Interviewer: Which surface of the target does this antibody Fv cover?

Designer: The target is peptidase M15A from Synergistales, and the sequence may be just one domain of it. The Fv lies across several loops, neighbouring helices and the side of a strand, a patch where charged side chains surround a proline, cysteines and a leucine. Nothing here has been assayed: all structures and all effects on binding are a model's predictions.

Interviewer: The target sequence is: MDDNDIRIAPHFSLREFQCPCCLTVRLQPELLSRLEALRGRWGPLRITSGYRCPRHNSEVGGVPRSRHMKGAAADVVVSRNRQELFCAVAREEGFESILPYRDRGFVHLAV

The starting design is: VH: QVQLQQSGAELARPGASVKLSCKATGYTFTDYLIQWVKQRPGQGMEWIGAISPDSGNTRYTQKFKGKATLTADKSSSTAFMQLRSLASEDSAVYYCARVRYINDPPYFAYWGQGTTLTVSS VL: QAVVTQESALTTSPGETVTLTCRSSTGSEADLLFVNWVQEKPDHLFTGLIGGATNRAPGVPARFSGSLIGDKAALTITGAQTEDEAIYFCALDDHHIFVFGGGTKLTVL

This is the structural model for those sequences.
């Protein structure tokens, strides 16, 4: 079985991180570990973008060295009025990069 | 312009296999997934699965694992779905579709015309 | 494993506003942002209307709009026209696996 429908942590399955255009996935253990910690404090997290292959990254306007292409970033759905609190919790959990996108309803998290 | 051209109607006996095709034109075939959907009268629509022509990776809804096999031929820009061990409940119209991105999650923008499969004794 | 539920049928009149709804049995409010709307007209003519719950596809008439209302995704047709008589499906993108609802047959009388 080559699909990503495999539970890899108490609250995450691998397919939540797969590239939507090629179904390939890369996921750094550190990203997963910090997402689990964040989930324990914040509540359920919906990943809107995990791994991006180079083609998908270009199509969605990602930068050439995007952490998404390394499996080291995830974009999480967070409503605009909750993003400030979410980012504060994420910072306490040790994410290296935390970029809120209020108008697009997500926060970019990277390790 | 994006076009998905599906193969013609099929008539098959129970227990047989059939291979349906979906030829893509108007875009780079390997850049996007091909999605497959089943529609029976009165039963609505069921997503069967998807294939990446670039990677060959596939995904299936559990119901269709073992029933459907998705493949793609890059040289002809054609996706295929094989259905095996045909039964009357496999009689349906089968569609291929491609999604398109608009800044956010994709939508089903491009559909093939459908292939009618009739399984009868 | 989500079950997507839609009204089976709705009736409206030309010029009226009608709202179709879509609910997931297991989805959070965040999951509703991954709802797609598709129109099926006679002769198996399918058109993608809405992606990402609210994003109208290019070329789709402005009378079609997508929104979130409480625990549901909604498709609103403002000023329905006779050609809007069709079956409307919602599809939930459950982490790159799609689940379709049963479809809503809209009659415009």
């Amino acid at each position: 079985m080559d699909d990503n429908d495999i539970r890899i942590a108490p609250h995450f399955s691998l397919r939540e991180f797969q590239c939507p255009c090629c179904l390939t996935v890369r996921l750094q253990p550190e990203l997963l570990s910090r997402l689990e910690a964040l989930r324990g404090r914040w509540g359920p997290l919906r990943i809107t973008s995990g791994y991006r292959c180079p083609r998908h990254n270009s199509e969605v306007g990602g930068v050439p060295r995007s952490r998404h292409m390394k499996g080291a970033a995830a974009d999480v759905v967070v409503s605009r009025n909750r993003q400030e609190l979410f980012c504060a919790v994420a910072r306490e959990e040790g994410f290296e990069s935390i970029l809120p996108y209020r108008d697009r309803g997500f926060v970019h998290l990277a390790v | 312009q994006v076009q998905l051209q599906q193969s013609g109607a099929e008539l098959a006996r129970p227990g047989a296999s059939v291979k349906l095709s979906c030829k893509a034109t108007g875009y780079t075939f390997t850049d996007y997934l091909i999605q497959w959907v089943k529609q029976r009268p009165g039963q609505g629509m069921e997503w069967i699965g998807a294939i990446s022509p670039d990677s060959g990776n596939t995904r299936y809804t559990q119901k269709f694992k073992g029933k459907a096999t998705l493949t793609a031929d890059k040289s002809s820009s054609t996706a295929f779905m094989q259905l095996r061990s045909l039964a009357s409940e496999d009689s349906a119209v089968y569609y291929c579709a491609r999604v398109r991105y608009i800044n956010d999650p994709p939508y089903f923008a491009y559909w093939g015309q459908g292939t009618t499969l009739t399984v009868s004794s | 494993q989500a079950v997507v539920t839609q009204e089976s049928a709705l009736t409206t009149s030309p010029g009226e506003t009608v709202t179709l709804t879509c609910r997931s049995s297991t989805g959070s409010e965040a999951d509703l942002l991954f709802v797609n709307w598709v129109q099926e007209k006679p002769d198996h003519l399918f058109t993608g209307l809405i992606g990402g719950a609210t994003n109208r596809a290019p070329g789709v008439p402005a009378r079609f709009s997508g929104s979130l209302i409480g625990d549901k995704a909604a498709l609103t047709i403002t000023g329905a026209q006779t050609e809007d008589e069709a079956i409307y499906f919602c599809a939930l993108d459950d982490h790159h696996i799609f689940v379709f609802g049963g479809g809503t047959k809209l009659t415009v009388l």

How do they meet?

Designer: Numbering is sequential along each chain. Binder residues carry VH or VL, and unlabelled residues are the target's. VH covers the P20 to T24 loop and the helical residues R55 and E59, and reaches the N-terminus. VL covers R15, E16, R46, T48 and V77.

Interviewer: What happens with VH R59K + VL D93S?

Designer: The mutant is predicted to be strongly deleterious. VH R59, in CDR-H2, hydrogen-bonds to Q18 and the backbones of D2 and L23, while the backbone of VL D93, in CDR-L3, bonds to R46. The mutant has no reliable pose. Lysine may be unable to bridge as many partners as arginine, but either substitution could be responsible.

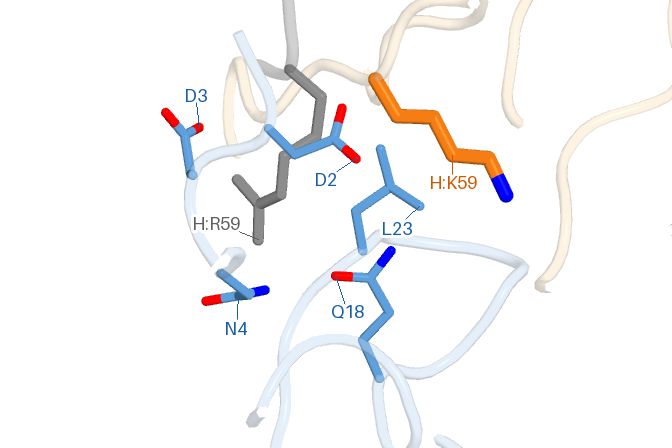
VH R59K, with the old side chain in gray, the new one in orange, and target residues D2, D3, N4, Q18 and L23 in blue. Dashes in these pictures mark polar contacts in a single prediction; the description keeps to bonds found in a majority of the models.

Interviewer: And VH L33W + VL A30W?

Designer: It underperforms badly in silico. In CDR-H1, VH L33 rests against P20, C21 and L23, and in CDR-L1, VL A30 touches V77. With tryptophan at both, no convincing complex emerges. The large rings may simply not fit, at one site or both.

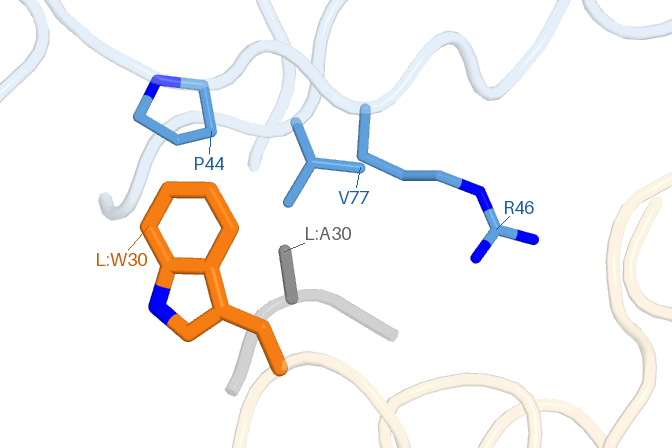
VL A30W laid onto the earlier design's pose, beside P44, R46 and V77.

Interviewer: What about VH N103F, in CDR-H3?

Designer: It is predicted to be neutral, so the starting design stays. Asparagine and phenylalanine both only graze R104, which suggests the ring finds little to cover. Elsewhere, VH R59 gains a salt bridge to D3 but lets go of L23.

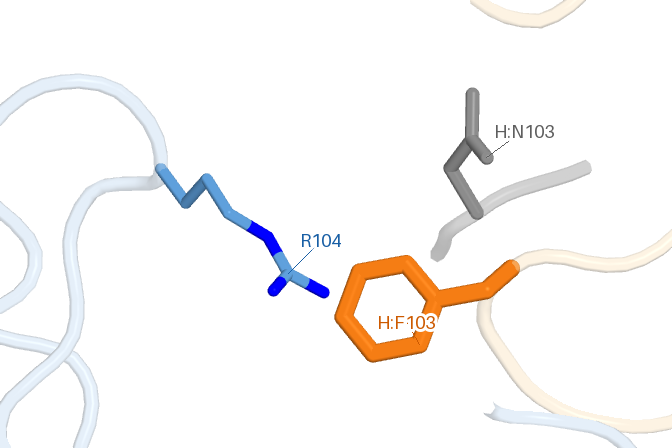
VH N103F next to R104.

Interviewer: How does VH D54E + VH S55T fare?

Designer: This pair is predicted to boost binding and becomes the best design so far. Both CDR-H2 positions keep their roles: VH E54 forms a salt bridge with R55, and VH T55 hydrogen-bonds to the C22 backbone. Glutamate's reach or threonine's more restricted conformation might help, but the unchanged contacts don't explain the gain.

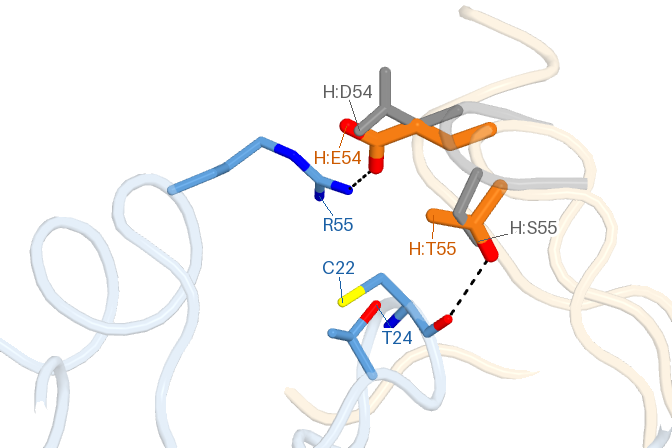
VH D54E + VH S55T with C22, T24 and R55.

Interviewer: On that background, what does VL D31N do?

Designer: Predicted binding is essentially unchanged, and the substitution is not kept. This CDR-L1 residue trades a salt bridge to R46 for a hydrogen bond to the same arginine. A neutral polar partner appears to be enough here.

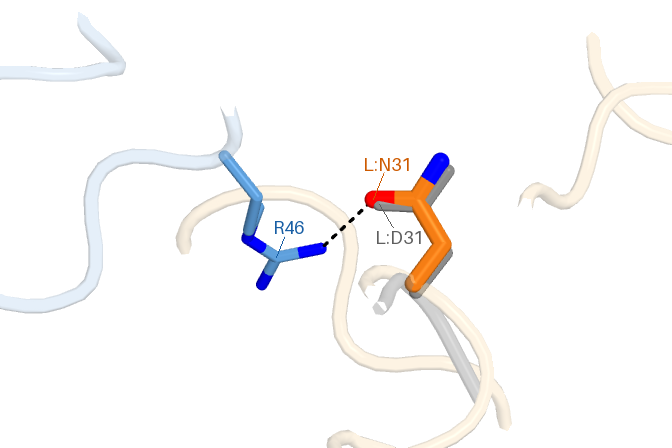
VL D31N facing R46.

Interviewer: And nearby, VL F34M?

Designer: It is predicted to diminish binding. VL F34 lies against R46, T48 and V77, and methionine reaches the same residues. A flat, rigid ring probably fits this surface better than a flexible chain. The hydrogen bond from VH N57 to T24 also disappears, so the effect may not be purely local.

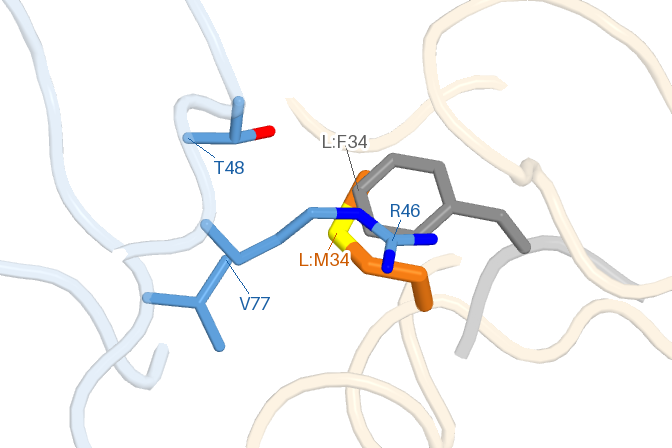
VL F34M against R46, T48 and V77.

Interviewer: What comes of VL H95Y + VL I97V, in CDR-L3?

Designer: It performs about level with the best design so far in silico and is set aside. Like histidine, VL Y95 contacts R15, E16 and R46, and it adds hydrogen bonds to E16, Q18 and the I47 backbone while losing one to R15. The shorter VL V97 nearly loses touch with R15. The effects may cancel, or both may be small.

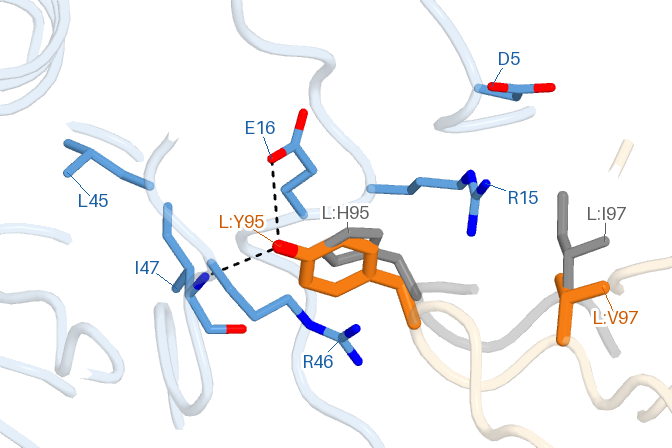
VL H95Y + VL I97V with R15, E16, R46 and I47.

Interviewer: How about VL F34V + VL I97Q?

Designer: The pair is predicted to be deleterious. VL V34 keeps R46 but no longer reaches T48 or V77, and VL Q97 only brushes D2 and R15, where isoleucine sat against R15. Both give up nonpolar contact, a plausible cause, though their shares can't be separated.

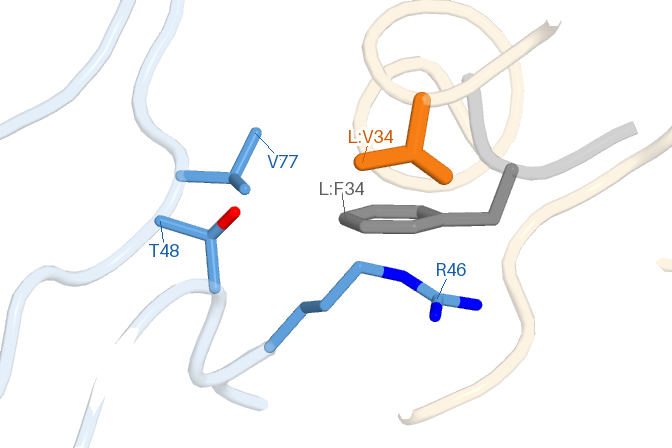
VL F34V near R46, T48 and V77.

Interviewer: What does VL A30S + VL H95N give?

Designer: This mutant underperforms in silico. VL A30 now nestles against R46 and V77, whereas serine scarcely meets V77. VL N95 retains the backbone hydrogen bond to R15 but loses histidine's side-chain contacts with R15, E16 and R46. Since tyrosine keeps that packing, a ring may be what this position needs, although the serine could also contribute.

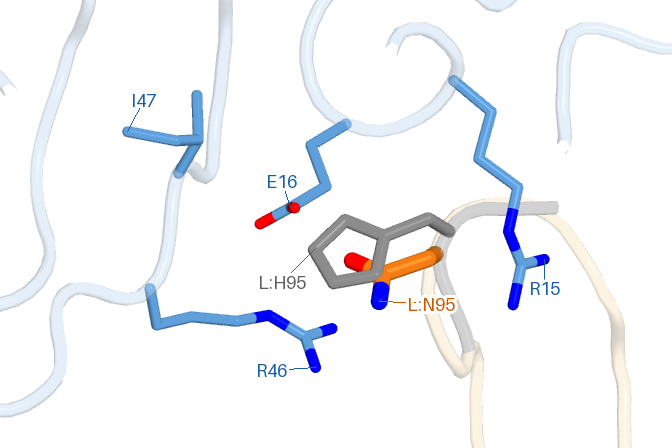
VL H95N with R15, E16, R46 and I47.

Interviewer: And VL D93R alone?

Designer: It is predicted to diminish binding sharply, leaving no dependable pose. The aspartate bonds to R46 through its backbone, yet its side chain evidently matters. Arginine could be repelled by R46, crowd it or reshape CDR-L3. The earlier mutant with serine here also lost its pose, so removing the acid may itself be costly.

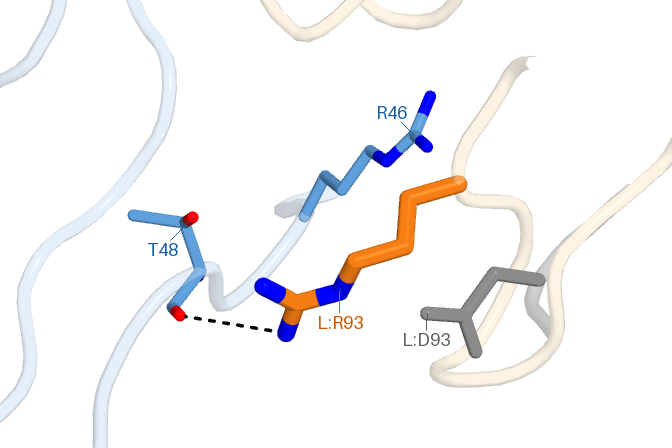
VL D93R beside R46 and T48.

Interviewer: What is the result for VH D31Y + VH S52R?

Designer: The predicted effect is severely deleterious. In the best design so far, VH D31 is barely in contact with R55, and the small VH S52 sits against C22. The mutant can't be placed with confidence. I suspect arginine is too large for that spot, but the tyrosine is not cleared.

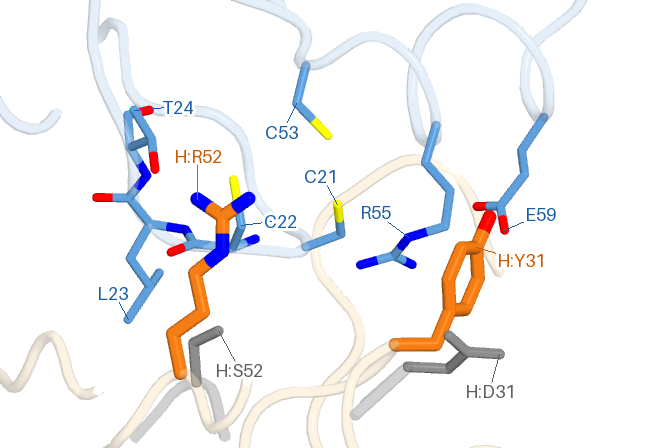
VH D31Y + VH S52R laid onto the earlier design's pose, near C21, C22, L23, R55 and E59.

Interviewer: How does VH N57S + VL H95Y compare?

Designer: It underperforms the best design so far in silico. VH S57 still touches L23 but loses asparagine's hydrogen bonds to T24 and the C22 backbone. VL Y95 again spreads over R15, E16, R46 and I47. Because that tyrosine appeared in a neutral mutant, the shortened CDR-H2 side chain is the likelier cause, though it isn't isolated.

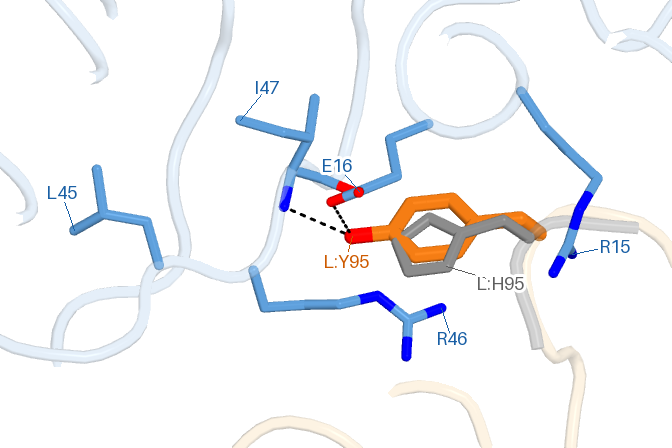
VL H95Y among R15, E16, R46 and I47.

Interviewer: And VH L33F + VL A30V?

Designer: Predicted binding falls steeply. VH L33 was resting on L23, and VL A30 on R46 and V77, but the mutant gives no trustworthy pose. As with the tryptophans, both positions grow together, so at least one seems short of room.

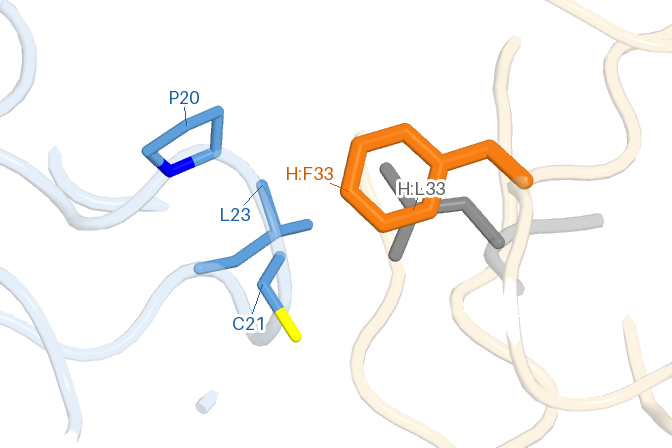
VH L33F by P20, C21 and L23.

Interviewer: What about VH Y32H + VH L33A?

Designer: It outperforms in silico and takes over as the best design so far. VH Y32 had no stable contact by this stage, and histidine just brushes C21 and E59. VH A33 gives up L23 and lightly touches P20 and C21. Meanwhile, VH S52 gains contact with L23, VH E54 with R55, and VH Y101 with H56. Less bulk in CDR-H1 may let its neighbours settle closer, but neither substitution can take the credit alone.

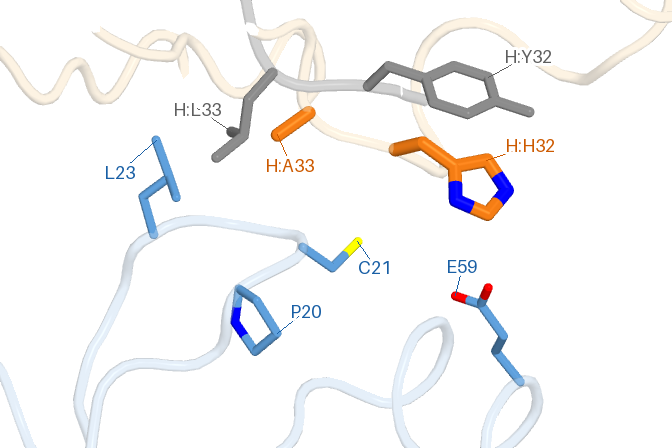
VH Y32H + VH L33A with P20, C21, L23 and E59.

Interviewer: From there, what does VH R100L + VL F34W do?

Designer: It is predicted to be highly deleterious. VH position 100, in CDR-H3, hardly touches E59 with either side chain. VL W34 keeps T48 but loses R46 and V77, and VL A30 also comes away from R46. The bigger ring probably fits poorly, although losing the arginine could matter in ways the contacts don't show.

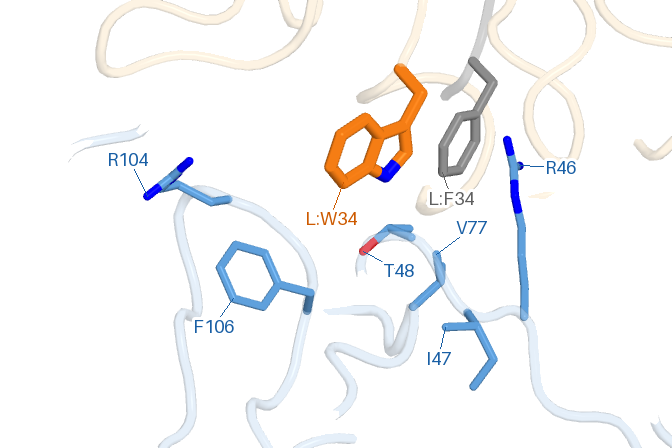
VL F34W with R46, T48, V77, R104 and F106.

Interviewer: And VH Y101F?

Designer: This substitution is predicted to be beneficial, and it joins the best design so far. The CDR-H3 tyrosine lies against P20, H56 and V60, and phenylalanine keeps those contacts and adds E59. Only a hydroxyl is removed, so the inference is that this largely nonpolar patch prefers a plain ring. An unfavorable approach between VH R59 and R15 also disappears.

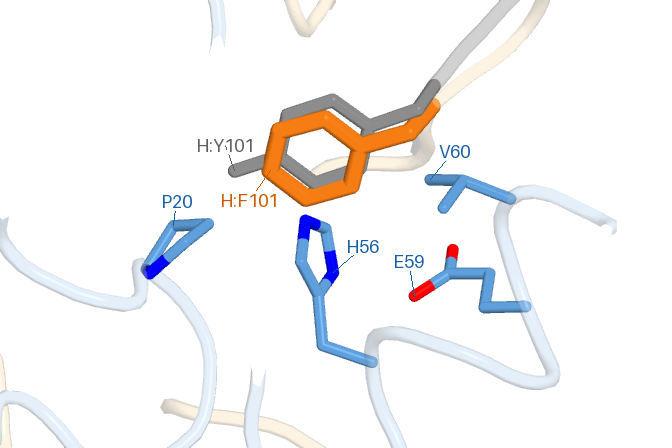
VH Y101F against P20, H56, E59 and V60.

Interviewer: How does VH S52Q + VL D31E turn out?

Designer: It is predicted to diminish binding. VH Q52 still touches C22 and L23, and VL E31 keeps the salt bridge to R46 while adding some packing. However, VH T55 loses its hydrogen bond to C22, and VH N57 its bond to T24. The longer glutamine may push CDR-H2 off the target loop, though the glutamate's part is unresolved.

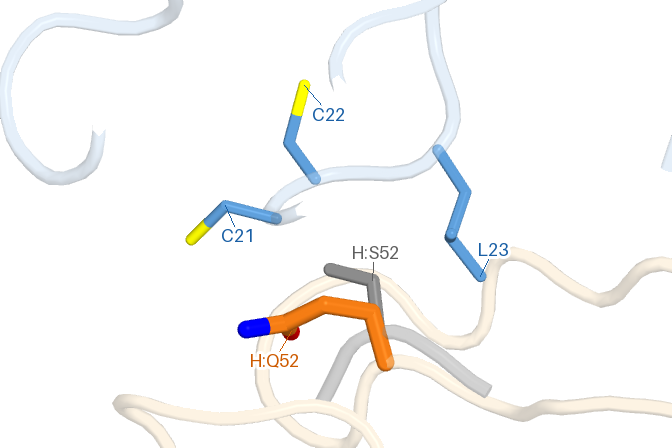
VH S52Q beside C21, C22 and L23.

Interviewer: Which design comes out best overall?

Designer: The one carrying VH Y32H + VH L33A + VH D54E + VH S55T + VH Y101F, with VL unchanged. It far outperforms the starting design in silico, and its interface is modelled with confidence.

Its sequence is: VH: QVQLQQSGAELARPGASVKLSCKATGYTFTDHAIQWVKQRPGQGMEWIGAISPETGNTRYTQKFKGKATLTADKSSSTAFMQLRSLASEDSAVYYCARVRFINDPPYFAYWGQGTTLTVSS VL: QAVVTQESALTTSPGETVTLTCRSSTGSEADLLFVNWVQEKPDHLFTGLIGGATNRAPGVPARFSGSLIGDKAALTITGAQTEDEAIYFCALDDHHIFVFGGGTKLTVL

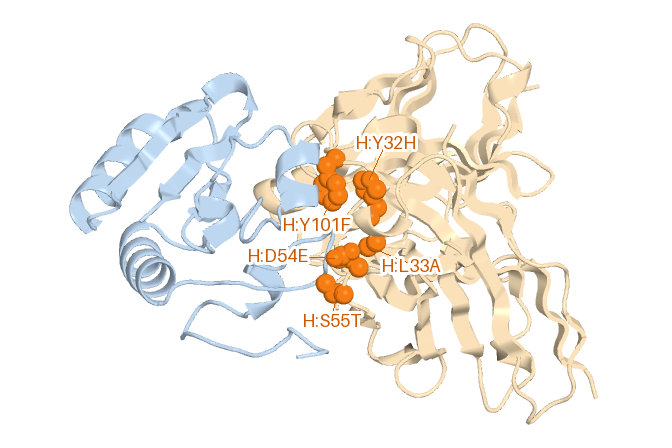
The final complex, with the target in pale blue, the binder in pale orange and side chains that differ from the start as orange spheres.

Interviewer: So what does this target want from a binder?

Designer: Along the C22 to T24 loop, the predictions favor compact polar residues: a small VH S52, with VH T55 and VH N57 supplying hydrogen bonds. VH R59 ties that loop to Q18 and the N-terminus, and VH E54 lies against R55. They also favor phenylalanine at VH 101, over P20, H56 and V60, and at VL 34, over R46, T48 and V77.

Around R46, the modelled preference is for aspartate at VL 93, aspartate or asparagine at VL 31, and a ring at VL 95. The predictions argue against arginine at VL 93, replacing the VL 34 phenylalanine, and extra bulk at VH 33, VH 52 or VL 30, although those warnings about bulk all come from paired substitutions.